A phenylalanine in a target loop, pressed against two strands and a helix of the starting binder, is the landmark of this site. The target is a tyrosine-specific protein phosphatase domain-containing protein from Digenea, possibly just one domain of it, and the binder is a 63-residue minibinder.

Target: MNLRNAIKDFNSRTLRSTLVHVRNLDGSVVVTDKRGNIVAHRERSADSEPNFSQYGFIPNPNPDLQVGSQDVARDLNCLQSNGVTHVINLVSNIVPNLYPHLFDYLSLVLYDDMHFALGDSIRQCVNYLERIRRSGGVCFVHCDVGRCRAPSMVIAYLMKVEDYSYERAYTEVNNARNVAINLNYKMQLMSLA

Starting binder: MTDDEEEDEKEVQIILFIKTPTQEITVLAIGKNKDANAYIQMVRDDLKDDPEVELEIPEFKLN

The predicted pose of the binder on its target:
């Protein structure tokens, strides 16, 4: 039996739902449902992208904050060795909550585009992070690549809770993980001040 | 209903990681525990003879 046949057999009629997430070496992603319909996709990475498995630590915030890509979100040994207790998944439409019995999850859907409004997402993330801070937990925040959406939520937290300026919050997060925040997100984050 | 029968009827989420030389595949499936376990066994049987394919099934609710 080959791999293609095993994947086709995922379309079992007895299971309520199935999502198959395929990531190729070039960074392209296709997500299909149990019927084989494409429900999400990402085009290939264009060039020498930073290592997607890179793990960023934000120095000394409360709670301890960590940021990364979906590759890090899948790496159970990495999450456990770094003491993660909570995960914020900002792309729950394309990346499942992978270890729901090991970590507490906040699941949101953020789009990395020029029109997405951040306000409600920021409110939910900040409230969740404040709960974690009081309990002493460690939160890993992720999106797809880990360079825009997840960093933006951490920047928002630092600005709203630690009273950082946008520039200071940006610098702290960018030093921990090289970021690429789009203009729409940047303008909304700067308005928090 | 016995404890084993109740366990078979519980709805569970299973996750399979399949790694090939060219692809990383994650399968998320939801269904009754009995059906999920049968599905896992079917995938194991389909892949057991391919030495370049790695299958990992993270621990979930086994204890």
């Amino acid at each position: 039996m080959n791999l293609r046949n095993a994947i086709k057999d995922f379309n079992s009629r007895t299971l309520r739902s199935t999502l198959v997430h395929v990531r190729n070496l070039d960074g392209s992603v296709v997500v299909t449902d149990k019927r084989g319909n494409i429900v999400a996709h990402r085009e290939r990475s264009a060039d020498s992208e930073p290592n997607f498995s890179q793990y960023g630590f934000i120095p000394n915030p409360n709670p301890d904050l960590q940021v990364g890509s979906q590759d890090v979100a899948r790496d159970l040994n990495c999450l456990q060795s770094n003491g993660v207790t909570h995960v914020i998944n900002l792309v729950s439409n394309i990346v499942p909550n992978l270890y729901p019995h090991l970590f507490d999850y906040l699941s949101l859907v953020l789009y990395d585009d020029m029109h997405f409004a951040l306000g409600d997402s920021i409110r939910q993330c900040v409230n969740y992070l404040e709960r974690i801070r009081r309990s002493g937990g460690v939160c890993f925040v992720h999106c797809d690549v880990g360079r825009c959406r997840a960093p933006s939520m951490v920047i928002a937290y630092l600005m709203k809770v630690e009273d950082y300026s946008y520039e200071r919050a940006y610098t702290e997060v960018n030093n921990a993980r090289n970021v690429a925040i789009n203009l729409n997100y940047k303008m909304q984050l700067m308005s928090l001040a | 209903m016995t404890d084993d029968e109740e366990e078979d009827e519980k709805e569970v989420q299973i996750i399979l990681f399949i790694k090939t030389p060219t692809q990383e595949i994650t399968v998320l499936a939801i269904g009754k525990n009995k059906d999920a376990n049968a599905y896992i066994q079917m995938v194991r049987d389909d892949l057991k003879d391919d030495p370049e394919v790695e299958l990992e099934i993270p621990e979930f609710k086994l204890n």

All structures and outcomes here come from model predictions, with none measured in an experiment.

That phenylalanine is target Phe10. Nearby, the binder's second strand pairs with the target strand running from Leu19 to Asn24, while its first and third strands reach the target loop spanning Pro96 to His101. Each step makes one substitution in the parent, the best design up to that point.

## Step 1: Glu24Arg

Binder Glu24, on the second strand, shares a backbone hydrogen bond with target Arg23 and forms salt bridges with Arg23 and Arg74, but also lies near the like-charged Asp71. Carrying Glu24Arg, the binder is predicted to bind about as well as the parent, which stays.

Arginine keeps only the backbone bond. Relief from repulsion by Asp71 may offset the lost salt bridges.

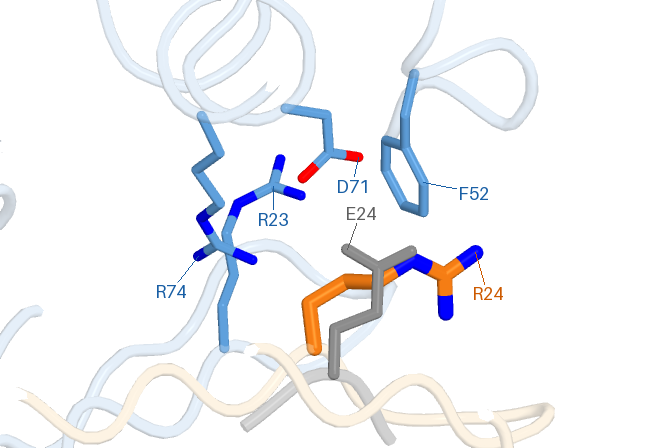
Glu24Arg with target Arg23, Asp71 and Arg74, showing the old side chain in gray, the new one in orange and target residues in blue. These views use one predicted model apiece and draw its polar contacts as dashes; the description keeps to bonds found in a majority of the models.

## Step 2: Ala29Leu

Further along that strand, binder Ala29 rests against target Thr18. Ala29Leu is expected to leave binding as is, and is not kept.

Leucine only grazes target Leu15, Ser17 and Thr18, which suggests that its extra carbons find no pocket to fill.

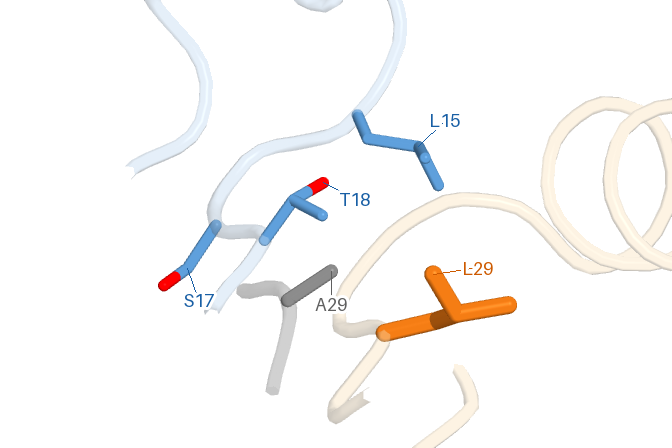
Ala29Leu beside target Leu15, Ser17 and Thr18.

## Step 3: Ala29Phe

The same alanine, with its contact to target Thr18, now becomes aromatic. In this binder, Ala29Phe reduces predicted binding, so alanine remains.

The ring lies against target Leu15 and Thr18, but binder Thr22 loses its backbone bond and packing with target Leu25. A rigid ring may shift the paired strand where the more flexible leucine can be accommodated.

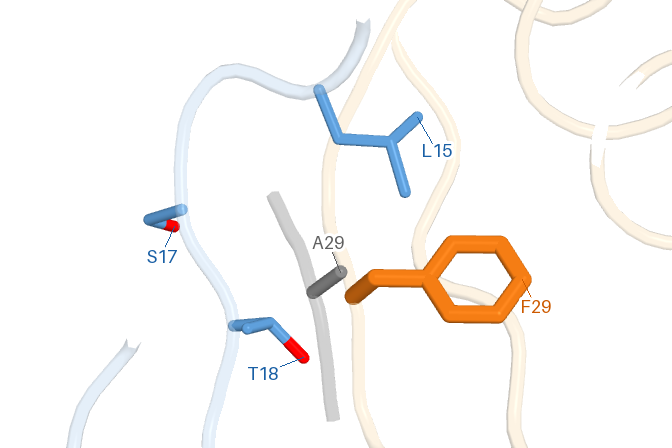
Ala29Phe beside target Leu15, Ser17 and Thr18.

## Step 4: Leu47Ala

Leu47, in the binder's second helix, touches target Leu3. With Leu47Ala, the binder is modelled as about as strong as the parent, which is retained.

Alanine makes no lasting target contact. Binder Val53 picks up Leu3, however, so neighboring side chains may cover for the missing leucine.

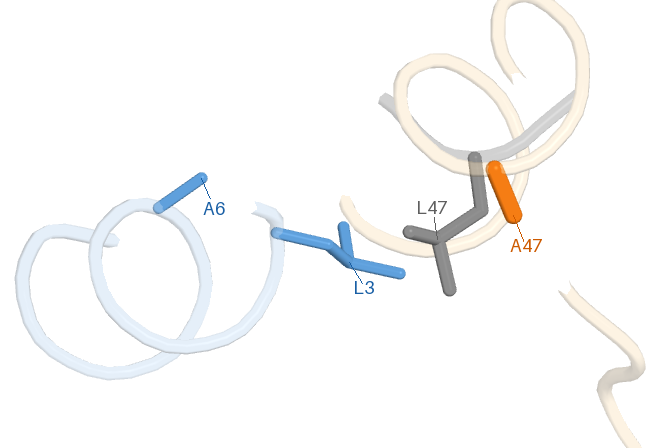
Leu47Ala near target Leu3 and Ala6.

## Step 5: Leu28Pro

On the second strand, binder Leu28 makes a backbone hydrogen bond with target Leu19 and leans on Pro96. Leu28Pro is expected to make little difference to binding and is not carried forward.

Proline gives up Pro96 but contacts target Leu19 and His21. It usually disrupts strands because it has no amide hydrogen, yet here the bond to Leu19 survives, presumably through its carbonyl.

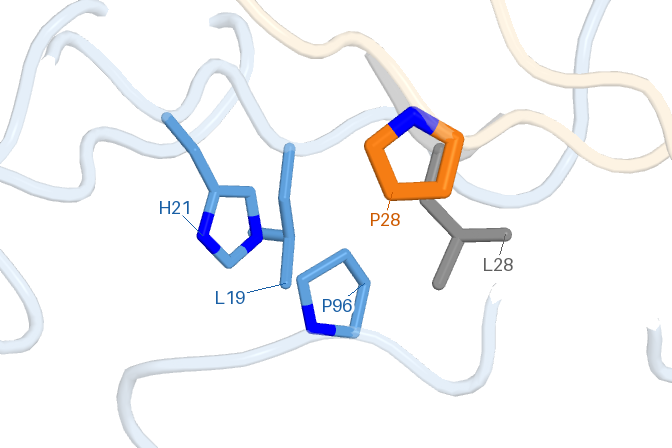
Leu28Pro with target Leu19, His21 and Pro96.

## Step 6: Thr26Tyr

Binder Thr26 pairs with target His21 through the backbone. In this binder, Thr26Tyr does not appreciably alter predicted binding, and threonine stays.

Tyrosine preserves the pairing and lies against target His21, Pro96 and Leu98, while binder Ile15 and Phe17 both lose Leu98. The ring seems to trade one set of contacts for another.

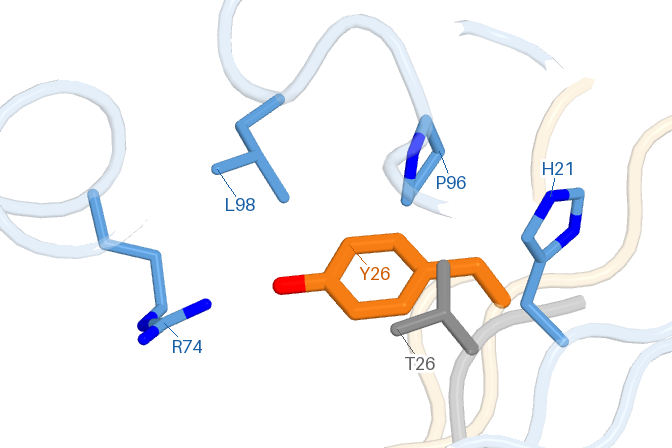
Thr26Tyr among target His21, Arg74, Pro96 and Leu98.

## Step 7: Phe17Gln

Phe17, on the binder's first strand, sits against target Arg74 and Leu98. Carrying Phe17Gln, the binder is predicted to be stronger than the parent, and this design becomes the new parent.

Glutamine still touches Leu98 but no longer Arg74. A flexible polar side chain may suit this partly charged surface better than a ring, although no new contact accounts for the gain.

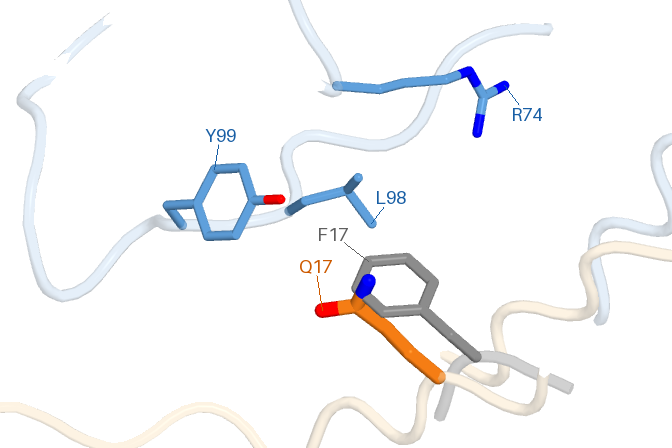
Phe17Gln near target Arg74, Leu98 and Tyr99.

## Step 8: Leu47Phe

Binder Leu47, the helix contact to target Leu3, is enlarged this time. Leu47Phe is expected to leave binding essentially unchanged, so the parent stands.

Phenylalanine touches the same Leu3. Together with the alanine result, this suggests that size matters little here.

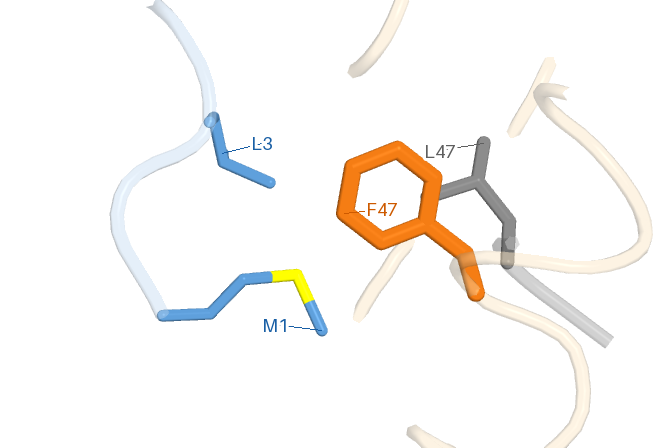
Leu47Phe near target Met1 and Leu3.

## Step 9: Phe60Leu

Phe60, on the binder's third strand, lies against target His101. In this binder, Phe60Leu lowers predicted binding and is dropped.

Leucine loses that packing, leaving a backbone hydrogen bond to His101. An aromatic ring may fit the histidine better or help hold the strand in place, and the contacts gained elsewhere apparently do not compensate.

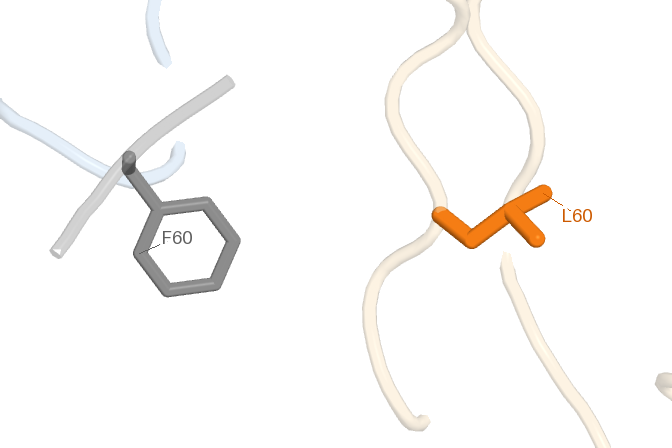
Phe60Leu, with the old binder laid onto the new pose and no target residue close enough to be drawn.

## Step 10: Glu24Tyr

Binder Glu24 still has its backbone bond to target Arg23 and its salt bridges with Arg23 and Arg74. With Glu24Tyr, the binder is computed to be weaker than the parent, so glutamate stays.

Only the backbone bond survives, and binder Gln17 loses target Leu98. Arginine also gave up the salt bridges, at no evident cost in an earlier parent, so their loss alone is an incomplete explanation. The bulky ring may be a poor fit among these charges.

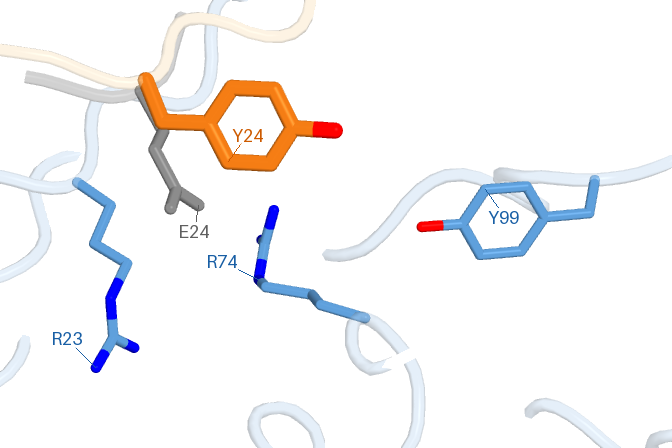
Glu24Tyr near target Arg23, Arg74 and Tyr99.

## Step 11: Ile30Val

Binder Ile30, on the second strand, forms backbone hydrogen bonds with target Arg16 and Ser17. Ile30Val is expected to bind much as the parent does, and is not adopted.

Both bonds persist. Valine is also beta-branched and suits a strand, which is probably enough for a position that works through its backbone.

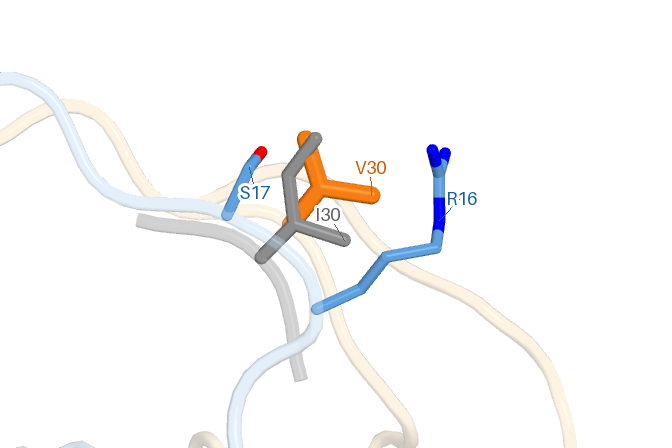
Ile30Val beside target Arg16 and Ser17.

## Step 12: Gly31Arg

Next along, binder Gly31 just brushes target Leu15 and Arg16. In this binder, Gly31Arg reduces predicted binding, and glycine is retained.

Arginine contacts Leu15, but binder Ile30 loses its backbone bond to Arg16 and binder Asp35 loses target Thr14. A long, positive side chain may push away this loop, which already carries Arg13 and Arg16.

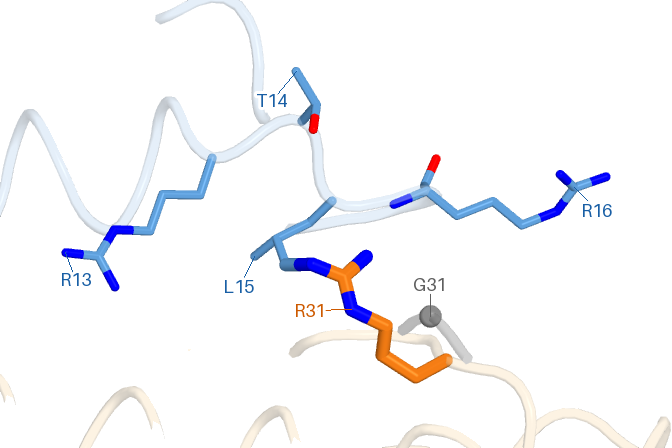
Gly31Arg against the target loop of Arg13, Thr14, Leu15 and Arg16.

## Step 13: Pro58Leu

In the current parent, Pro58 on the binder's third strand makes only glancing contact with target Leu98. Carrying Pro58Leu, the binder is predicted to bind more strongly, and it takes over as parent with Phe17Gln still in place.

Leucine nestles against target Leu98 and Tyr99, while binder Gln17 lets go of Leu98. Binder Glu59 gains packing on target Pro100 and a hydrogen bond to His101. Longer hydrophobic reach and a freer backbone plausibly seat the strand against this loop.

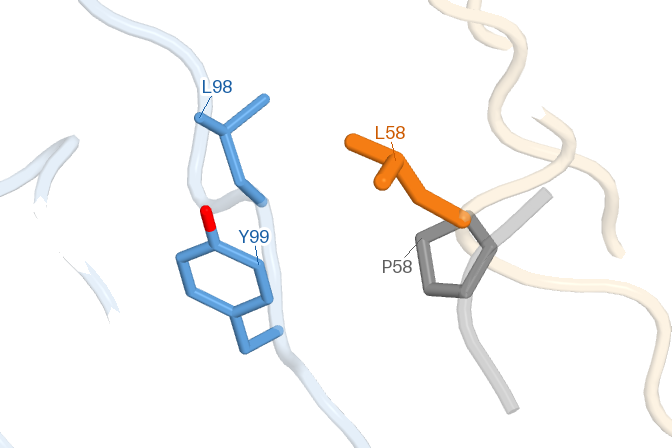
Pro58Leu with target Leu98 and Tyr99.

## Step 14: Thr22Tyr

Thr22, in the loop before the binder's second strand, touches target Leu25 and shares a backbone hydrogen bond with it. Thr22Tyr is expected to weaken binding sharply and is discarded.

Tyrosine still touches Leu25, but the backbone bond goes, as does the distant bond from binder Glu59 to target His101. The large ring may distort the turn that secures this end of the pairing.

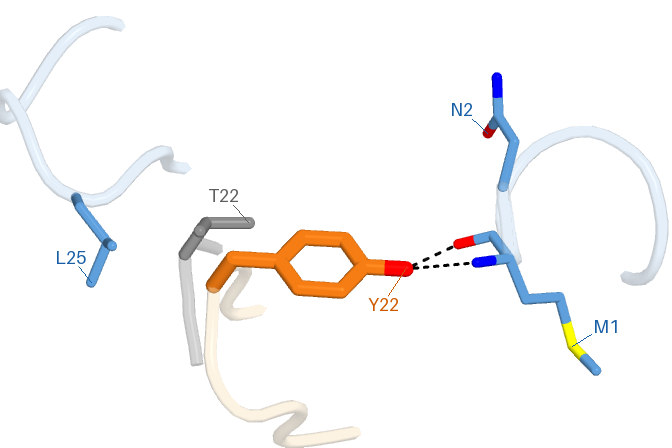
Thr22Tyr near target Met1, Asn2 and Leu25.

## Step 15: Glu59Arg

Binder Glu59 lies against target Pro100 and His101 and hydrogen-bonds to the histidine. In this binder, Glu59Arg greatly reduces predicted binding, so the parent is kept.

Arginine finds no stable target contact, and binder Leu58 loses target Leu98. Glutamate can accept a hydrogen bond from histidine, whereas arginine's side chain only donates, which may explain why the strand's grip loosens.

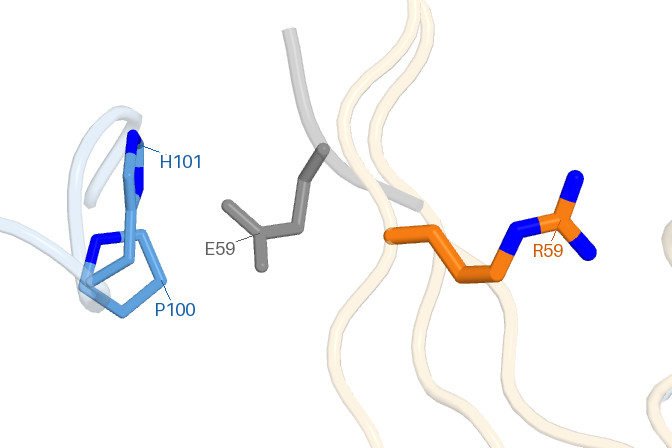
Glu59Arg near target Pro100 and His101.

## Step 16: Leu28Gln

Binder Leu28 retains its backbone bond to target Leu19 and its packing on Pro96. With Leu28Gln, the binder is modelled as far weaker than the parent, and leucine stays.

The backbone bond holds, but the Pro96 contact goes. Binder Leu58 also loses target Leu98, and binder Glu59 loses Pro100 and its bond to His101. Proline, tolerated in an earlier parent, likewise gave up Pro96 but found other nonpolar contacts, so the likely problem is a polar amide that offers no replacement packing.

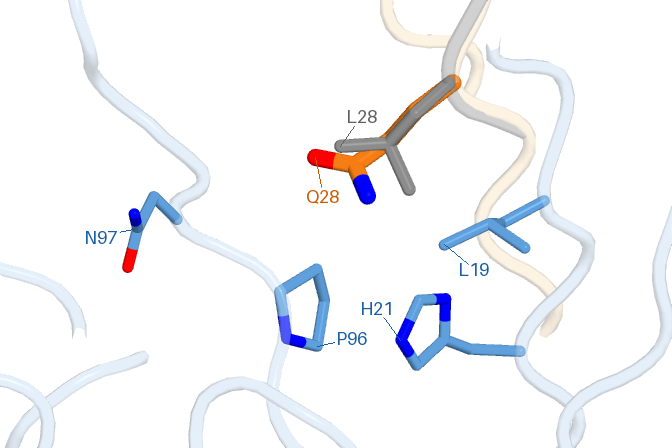
Leu28Gln among target Leu19, His21, Pro96 and Asn97.

## Step 17: Asp46Val

Asp46, in the binder's second helix, lightly touches target Met1 and Ala6. Asp46Val is expected to weaken binding and is not kept.

Valine adds a contact with target Leu3, so the contacts do not explain the decline. Its poor fit to helical backbones may contribute.

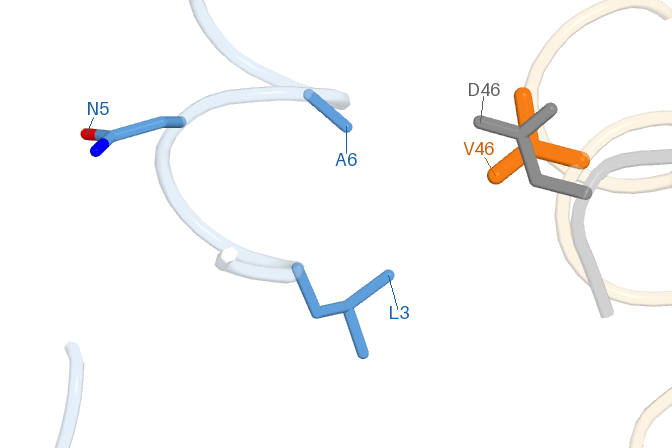
Asp46Val near target Leu3, Asn5 and Ala6.

## What this target wants from a binder

The best design overall carries Phe17Gln + Pro58Leu. It is predicted to bind far better than the starting binder, with a confidently modelled interface.

Final binder: MTDDEEEDEKEVQIILQIKTPTQEITVLAIGKNKDANAYIQMVRDDLKDDPEVELEILEFKLN

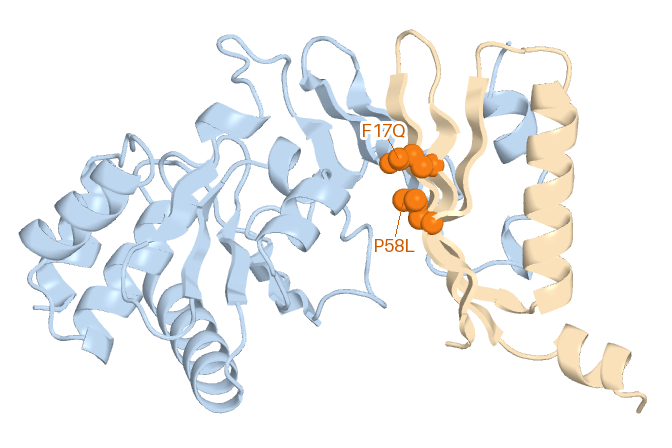
The final complex, with the target in pale blue, the binder in pale orange and the side chains of Phe17Gln + Pro58Leu as orange spheres.

The predictions favor an intact backbone pairing between binder positions 22 to 30 and the target stretch from Arg16 to Leu25. Along it, they favor threonine at 22, a nonpolar side chain at 28, alanine or leucine at 29 and glycine at 31. Glutamate at 24 pairs with target Arg23 and Arg74, though arginine is tolerated in the starting binder.

At the target's Pro96 to His101 loop, they favor leucine at binder position 58 for hydrophobic packing, glutamate at 59 for its hydrogen bond and glutamine over phenylalanine at nearby 17. Phenylalanine is preferred to leucine at 60, although it has no clear target contact in the final model. Binder Tyr39 and Met42 cover target Phe10, and binder Glu11 forms a salt bridge with target Arg16, but none of the three is tested. Binder positions 26, 30 and 47 accept the replacements tried without predicted gain.

The largest predicted penalties come from tyrosine at binder position 22, glutamine at 28 and arginine at 59. The predictions also argue against rings at 24 and 29, arginine at 31 and valine at 46. Added contacts tend not to pay when they disturb the strand pairing or the hold on the His101 loop.